# Reading an antibody interface on dynactin subunit 5

The surface covered here, on dynactin subunit 5 from Saccharomycodes ludwigii, combines a largely hydrophobic helical stretch with neighboring strands and polar loops. The binder is an antibody Fv. All structures and binding effects below are computed, and it would take experiments to confirm them.

Target sequence: MEKGKKKDIDINRAKWIETNNGNRISIEAIIKVPENILIKGRCCFHPNCKILTINDKNDGKHQGNQISMGEVVILAEDCALLCKSDNDSVQNKHIMKLGSFIYIGEGTELSNVLKLHDRIIVGKNCKIPNNCEVGSVVIIQDGIKLPNHYKIPSYSKVVGNHGKGTSGVTEDFVIQQLEPCFYALIENWCMQLYVGVPISIVQNEMGSYGVYV

Starting binder: VH: DVQLQESGPSLVKPSQTLSLTCSVTGDSITYDLWSWIRKFPGNRLEYMGYVFLGDVTDYNPSLKSRISITRDTSKNQYYLDLNSVTTEDTATYYCANDSLDYWGQGTLVTVSA VL: DIVLTQSPATLSVTPGNSVSLSCRASQSIGNVLHWYQQKSHESPRLLIKYASTLESGIPSRFRGRGRGTRFRLSINSVETEDFGMYFCQQSYSVLYTFGGGTKLEIK

Backbone model:
Amino acid sequence: MEKGKKKDIDINRAKWIETNNGNRISIEAIIKVPENILIKGRCCFHPNCKILTINDKNDGKHQGNQISMGEVVILAEDCALLCKSDNDSVQNKHIMKLGSFIYIGEGTELSNVLKLHDRIIVGKNCKIPNNCEVGSVVIIQDGIKLPNHYKIPSYSKVVGNHGKGTSGVTEDFVIQQLEPCFYALIENWCMQLYVGVPISIVQNEMGSYGVYV
Amino acid sequence: DVQLQESGPSLVKPSQTLSLTCSVTGDSITYDLWSWIRKFPGNRLEYMGYVFLGDVTDYNPSLKSRISITRDTSKNQYYLDLNSVTTEDTATYYCANDSLDYWGQGTLVTVSA
Amino acid sequence: DIVLTQSPATLSVTPGNSVSLSCRASQSIGNVLHWYQQKSHESPRLLIKYASTLESGIPSRFRGRGRGTRFRLSINSVETEDFGMYFCQQSYSVLYTFGGGTKLEIK
């Protein structure tokens, strides 16, 4: 199967594949229906992250759901982006939009999210469910579960009230304000992650394509 | 609420390394920017630098060759190392959070033979 | 780096009078300037965030204003507890920087 997007994400002989637009994709990344996944460039998909557009062939003719991303979207190990149809909805497809300079932490699940804007860090094991929207310059700490349809304003830090001592996921959180300097801090950190792609893996395996040889 | 506390030696000899610890309670340090600031005897404040997520740092250019700020999220602590100190490094050292609205009590470090 | 220049270096005032302290930034920083008070042997205390927002627990006699490169802290009817050092600080960019301070002292 050879599509434009699938060809850009050609998983064949190396631990990592780099596309023409600079996307760096682990051969262990799990991508379903790649023609419905639009990626601008310089994104990084770590091992066992999942990017799934799930189509329940309700009408047999539709392309189904889509996920779109800007630049420098970093998907950590075992995180999941799931875009699937609501069987009870008049909406026959869902479009999940991610902006640029975004980090999605290990084990975090985005399910039918409406939009993530730009410069966002999501910690480990978070759950961001249906129709949530996240503004620009946002940090979500580990283990946060948002309610459906929740909107996080720009320049926000989402902090769990009992999260440090509590394992798992909490719905008990507060919003704090981030300083304007976080605009550049988040962007620069995402760029460092893109350039450095987990150094221990890339340095040992990539040869001339990694940050080090 | 967040509480910060500096700890370390109060006296350091010239040419040695000044090493301080900031212990943070009441919040995780993982996703925040954590700062070191010092106040000289003449009441001048100097922002020394920070550590951020992924151990990202940036330092005051006047200190860049001598300073290291690190963290240990498992202990909820972050650290200051200032190498090759001189008597001009005598100051009260503070740790502080990202918006500088929570400060430690400060620790006076004197550099003398 | 963004340089903050405070003036005057020292301001002598009789309690009950009003004063104004200045902070000038070397480039525009919008409203991203904060004011601190520091008394002897204490940690700095945040008074005002974002040029004009009074922190919880700070008396209403403190007022901030400014935008761009010029900022002022005003204290109406100075009280004896107000004497000490005052610093401006910017968080528009990292690295943060402080002004050189203004000492408020009894006349």

H: and L: mark heavy- and light-chain residues, numbered sequentially along each chain; unprefixed residues belong to the target. Each mutant is compared with the template, the best design up to that point.

## The light chain around E179, P180 and C181

What does L:Y92L do in CDR-L3?

Prediction: The mutant ranks better and becomes the template. Tyrosine only grazes P180 and C181. With leucine, the backbone hydrogen-bonds to the backbone of C181, and L:V94 also settles against that residue. The smaller side chain may let the loop sit closer.

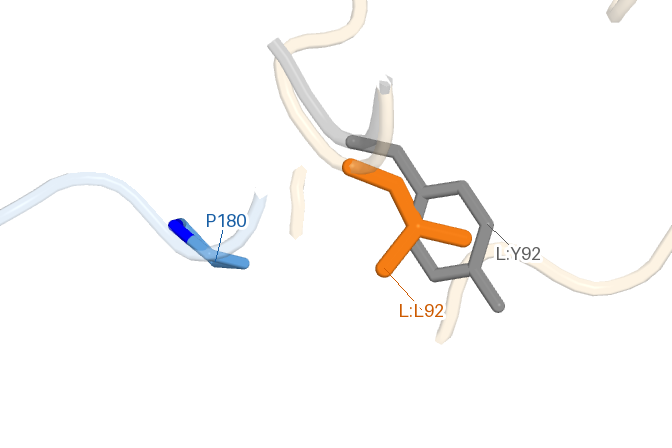
L:Y92L near P180, with the old side chain in gray, the new one in orange and target residues in blue. Each close-up shows one of several predicted models, with close polar atoms joined by dashes; the text counts only contacts that most of the models share.

How does L:Y96R fare in the same loop?

Prediction: Affinity decreases. Arginine trades the ring's contact with C181 for a salt bridge to E179. Meanwhile L:Y50 loses its hydrogen bond to E179, H:S99 leaves that residue, and H:L33 leaves L185. The new charge pair apparently cannot repay the disruption around it.

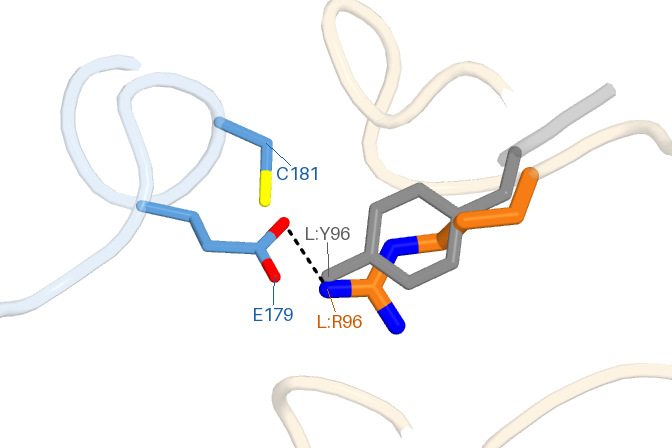
L:Y96R with E179 and C181.

What happens with L:V32L in CDR-L1?

Prediction: This change is computed to be strongly unfavorable. Both side chains rest on P180, but the H:L33–L185 and H:S99–E179 contacts and the L:L92 backbone bond disappear, despite a new hydrogen bond from H:D27 to Q141. Leucine's extra length may shift the whole binder.

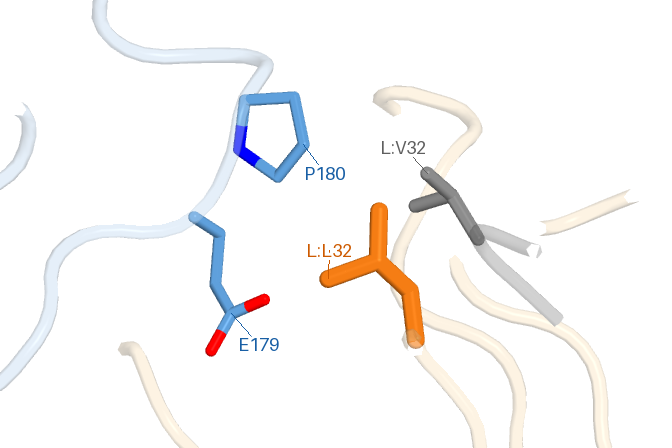
L:V32L beside E179 and P180.

## The hydrophobic patch and the CDR3 loops

What is the effect of H:L53V in CDR-H2?

Prediction: Affinity is about the same, so the template stays. Valine keeps W189 but no longer reaches I121; the H:F52–I139 contact and the L:L92 backbone bond also go. H:D27 gains a hydrogen bond to Q141 and a salt bridge to K157, which may compensate.

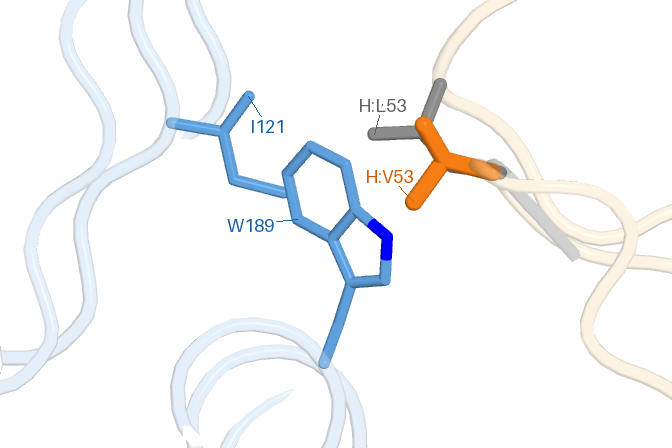
H:L53V with I121 and W189.

Back in CDR-L3, what about L:Y96W?

Prediction: It ranks worse. Tryptophan touches E179 as well as C181, but H:L33 moves from L185 to F182, H:S99 loses E179, and H:Y31 loses Q141. Like arginine, it reaches E179 while unsettling its neighbors, suggesting that tyrosine better fits the available space.

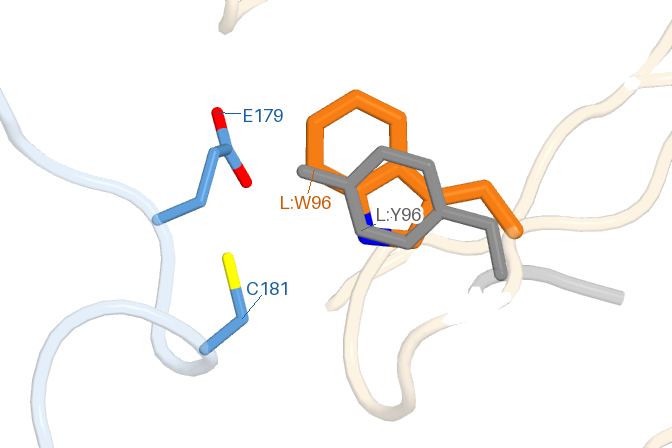
L:Y96W with E179 and C181.

How does the interface respond to H:F52M?

Prediction: Affinity decreases sharply. Phenylalanine lies against I139, F182 and L185, joining strand and helical surfaces. The methionine mutant cannot be placed reliably, so its contacts are unknown. A flexible chain is plausibly a poor substitute for a broad, rigid ring here.

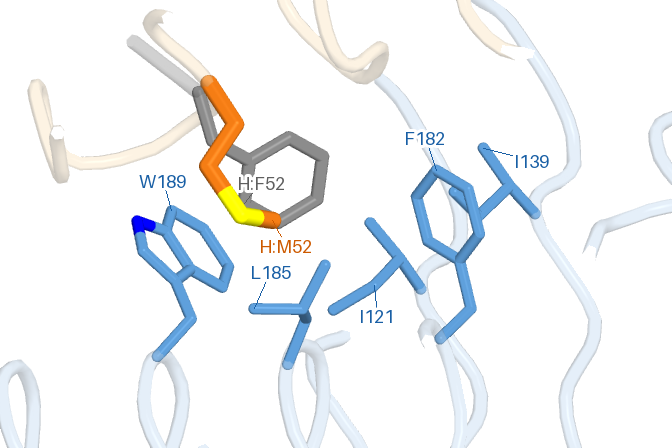
H:F52M among I121, I139, F182, L185 and W189.

What follows from H:S99Y in CDR-H3?

Prediction: The mutant ranks far worse. Serine sits against E179, and with tyrosine no dependable binding arrangement emerges. There may simply be too little room for a ring.

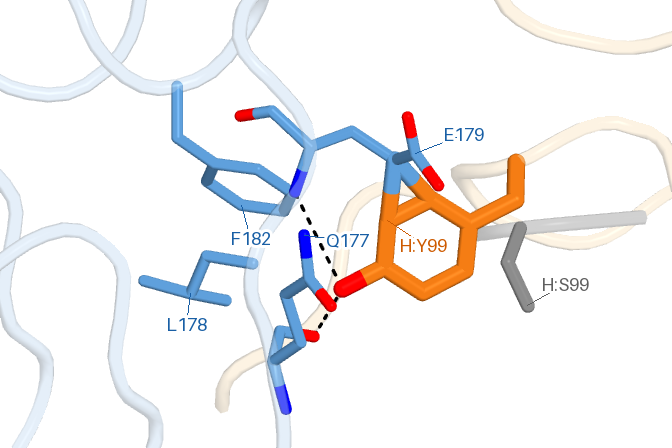
H:S99Y near Q177, L178, E179 and F182.

What does H:L33V do in CDR-H1?

Prediction: The change is computed to be unfavorable. Leucine contacts L185, whereas valine contacts F182, and the L:L92 backbone bond is lost. The shorter, branched side chain may fit this surface less well, though the contacts alone do not settle why.

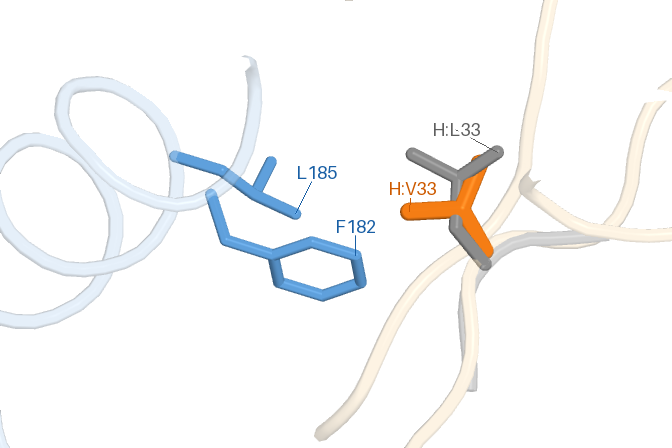
H:L33V with F182 and L185.

And L:S91W in CDR-L3?

Prediction: Affinity falls steeply. Serine nestles against and hydrogen-bonds to E179, while the tryptophan mutant has no trustworthy modelled position. Removing the hydroxyl and adding so much bulk probably spoils a close polar fit.

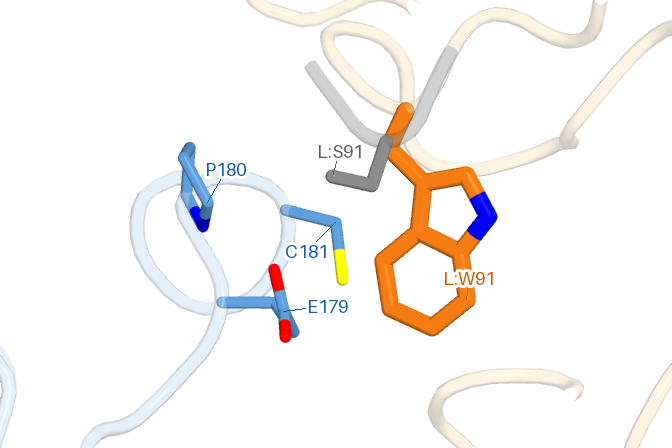
L:S91W beside E179, P180 and C181.

## Around the rim

How does H:D27Y fare in CDR-H1?

Prediction: Affinity increases, and the change enters the template. Aspartate only skims Q141, V159 and K164. Tyrosine hydrogen-bonds to Q141 and K157 and leans on V159, while H:D32 gains a hydrogen bond to Q141. Its reach and hydroxyl seem to suit this mixed surface, outweighing the loss of the H:F52–I139 contact and the L:L92 backbone bond.

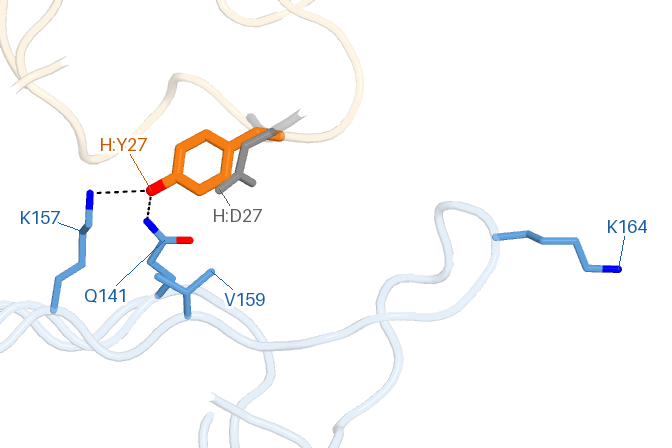
H:D27Y with Q141, K157, V159 and K164.

What happens with L:V94Y in CDR-L3?

Prediction: It is computed to be highly unfavorable. In this template, valine rests against C181 and L185. Tyrosine gives up both and merely brushes A184, although H:L33 gains F182. The ring is probably too large for valine's niche.

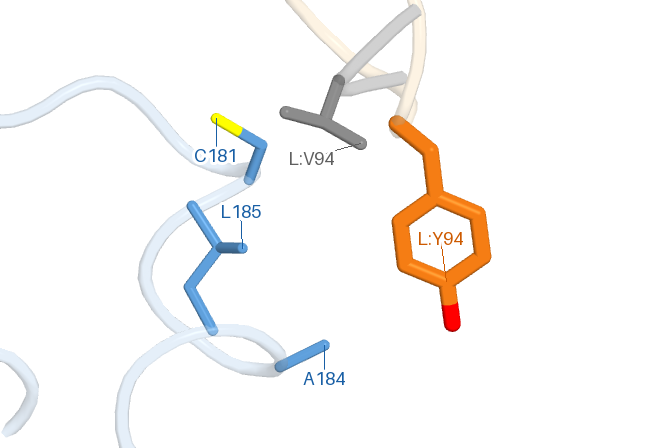
L:V94Y near C181, A184 and L185.

Next door, what is the effect of L:S93T?

Prediction: The ranking is essentially unchanged, and serine stays. Either residue makes only glancing contact with C181, so the added methyl group appears to have little to engage.

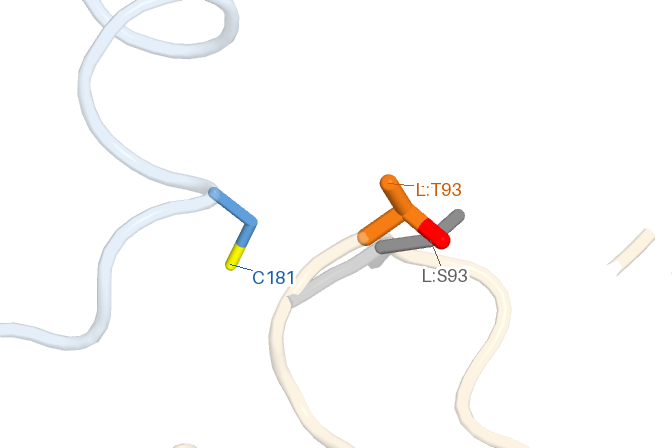
L:S93T near C181.

What about H:D58G in CDR-H2?

Prediction: The change is computed to be neutral and is not kept. Neither aspartate nor glycine makes lasting contact with the target, which likely explains why removing the charge matters so little.

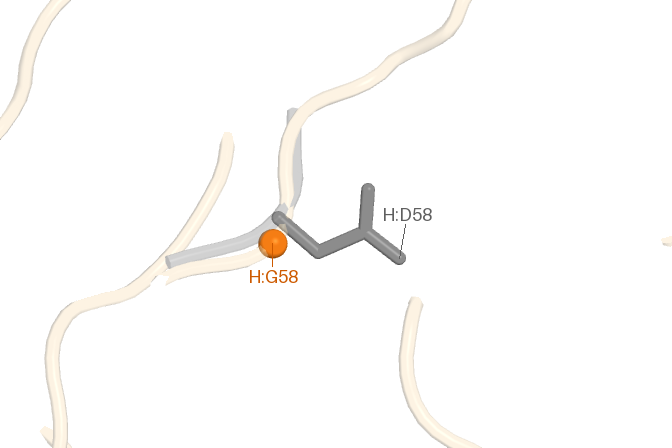
H:D58G, with no target residue close enough to draw.

## The heavy chain at Q192 and K157

What does H:V56F do in CDR-H2?

Prediction: The mutant ranks better and takes over as template. Valine in the preceding template only just reaches Q192; phenylalanine spreads over L185, N188, W189 and Q192. H:F52 also gains I121, I139 and W189, while H:D32 loses its bond to Q141. Fuller engagement of the helical face is a likely reason.

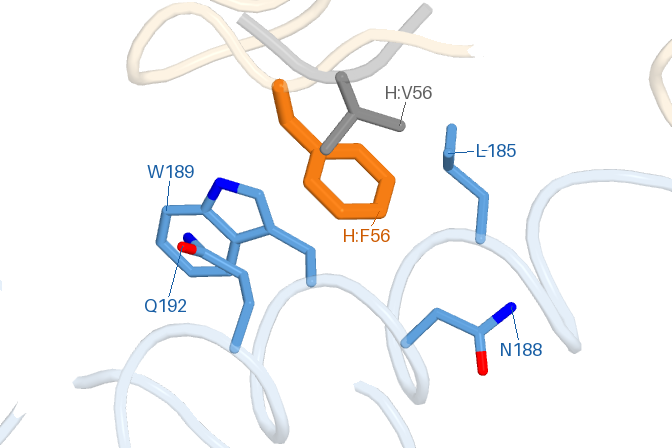
H:V56F with L185, N188, W189 and Q192.

At the same position, how does H:F56N compare?

Prediction: Affinity holds about level, and phenylalanine stays. The ring's contacts vanish, along with those H:F52 had just gained. Instead, asparagine and the H:G54 backbone hydrogen-bond to Q192, and H:D32 regains Q141. Polar bonding thus seems able to stand in for aromatic packing here.

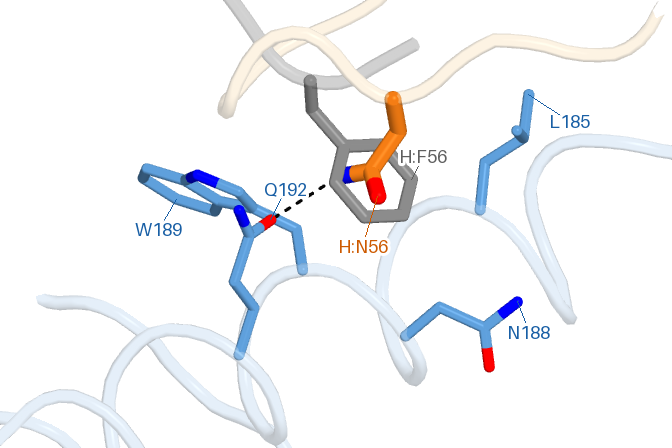
H:F56N with L185, N188, W189 and Q192.

What follows from H:D32K in CDR-H1?

Prediction: Affinity decreases. Aspartate forms a salt bridge with K157, whereas lysine puts a positive charge beside it. H:Y27 also loses its hydrogen bond to K157, and H:Y31 loses I121. Repulsion is the likely cause.

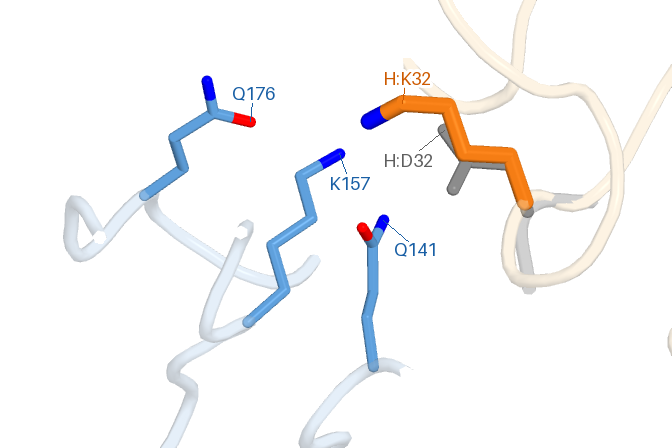
H:D32K near Q141, K157 and Q176.

## What this surface asks of a binder

The best design carries L:Y92L, H:D27Y and H:V56F. It ranks far better than the start, and its interface is predicted with confidence.

Final binder: VH: DVQLQESGPSLVKPSQTLSLTCSVTGYSITYDLWSWIRKFPGNRLEYMGYVFLGDFTDYNPSLKSRISITRDTSKNQYYLDLNSVTTEDTATYYCANDSLDYWGQGTLVTVSA VL: DIVLTQSPATLSVTPGNSVSLSCRASQSIGNVLHWYQQKSHESPRLLIKYASTLESGIPSRFRGRGRGTRFRLSINSVETEDFGMYFCQQSLSVLYTFGGGTKLEIK

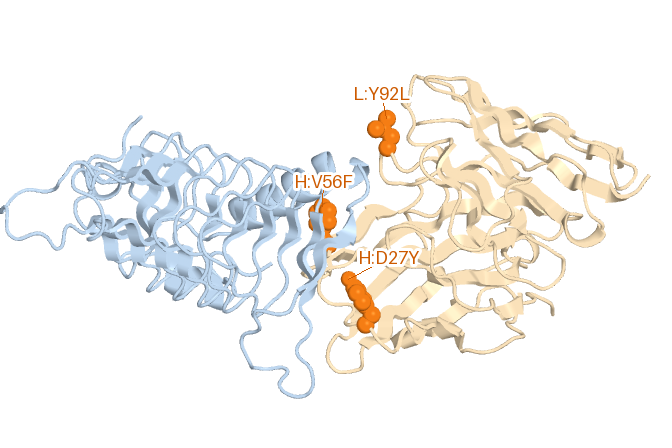
The final complex, with the target in pale blue, the binder in pale orange and side chains that differ from the start as orange spheres.

On the hydrophobic patch of I121, I139, F182, L185 and W189, the predictions favor an aromatic ring at H:52, flanked by leucine or valine at H:53, with leucine retained at H:33. H:56 does best when it engages the helical face, through either phenylalanine packing or asparagine bonding to Q192.

At the polar edge, they favor tyrosine at H:27, bonding to Q141 and K157, and a negative charge at H:32. H:Y31, which bonds to D142, and H:D98, which pairs with K157, also support the modelled interface, though neither is varied here.

Around E179, P180 and C181, the predictions favor a close fit: serines at H:99 and L:91, valines at L:32 and L:94, leucine at L:92 and tyrosine at L:96. They argue against enlarging these side chains, placing a positive charge beside K157, or gaining a salt bridge at the expense of neighboring contacts.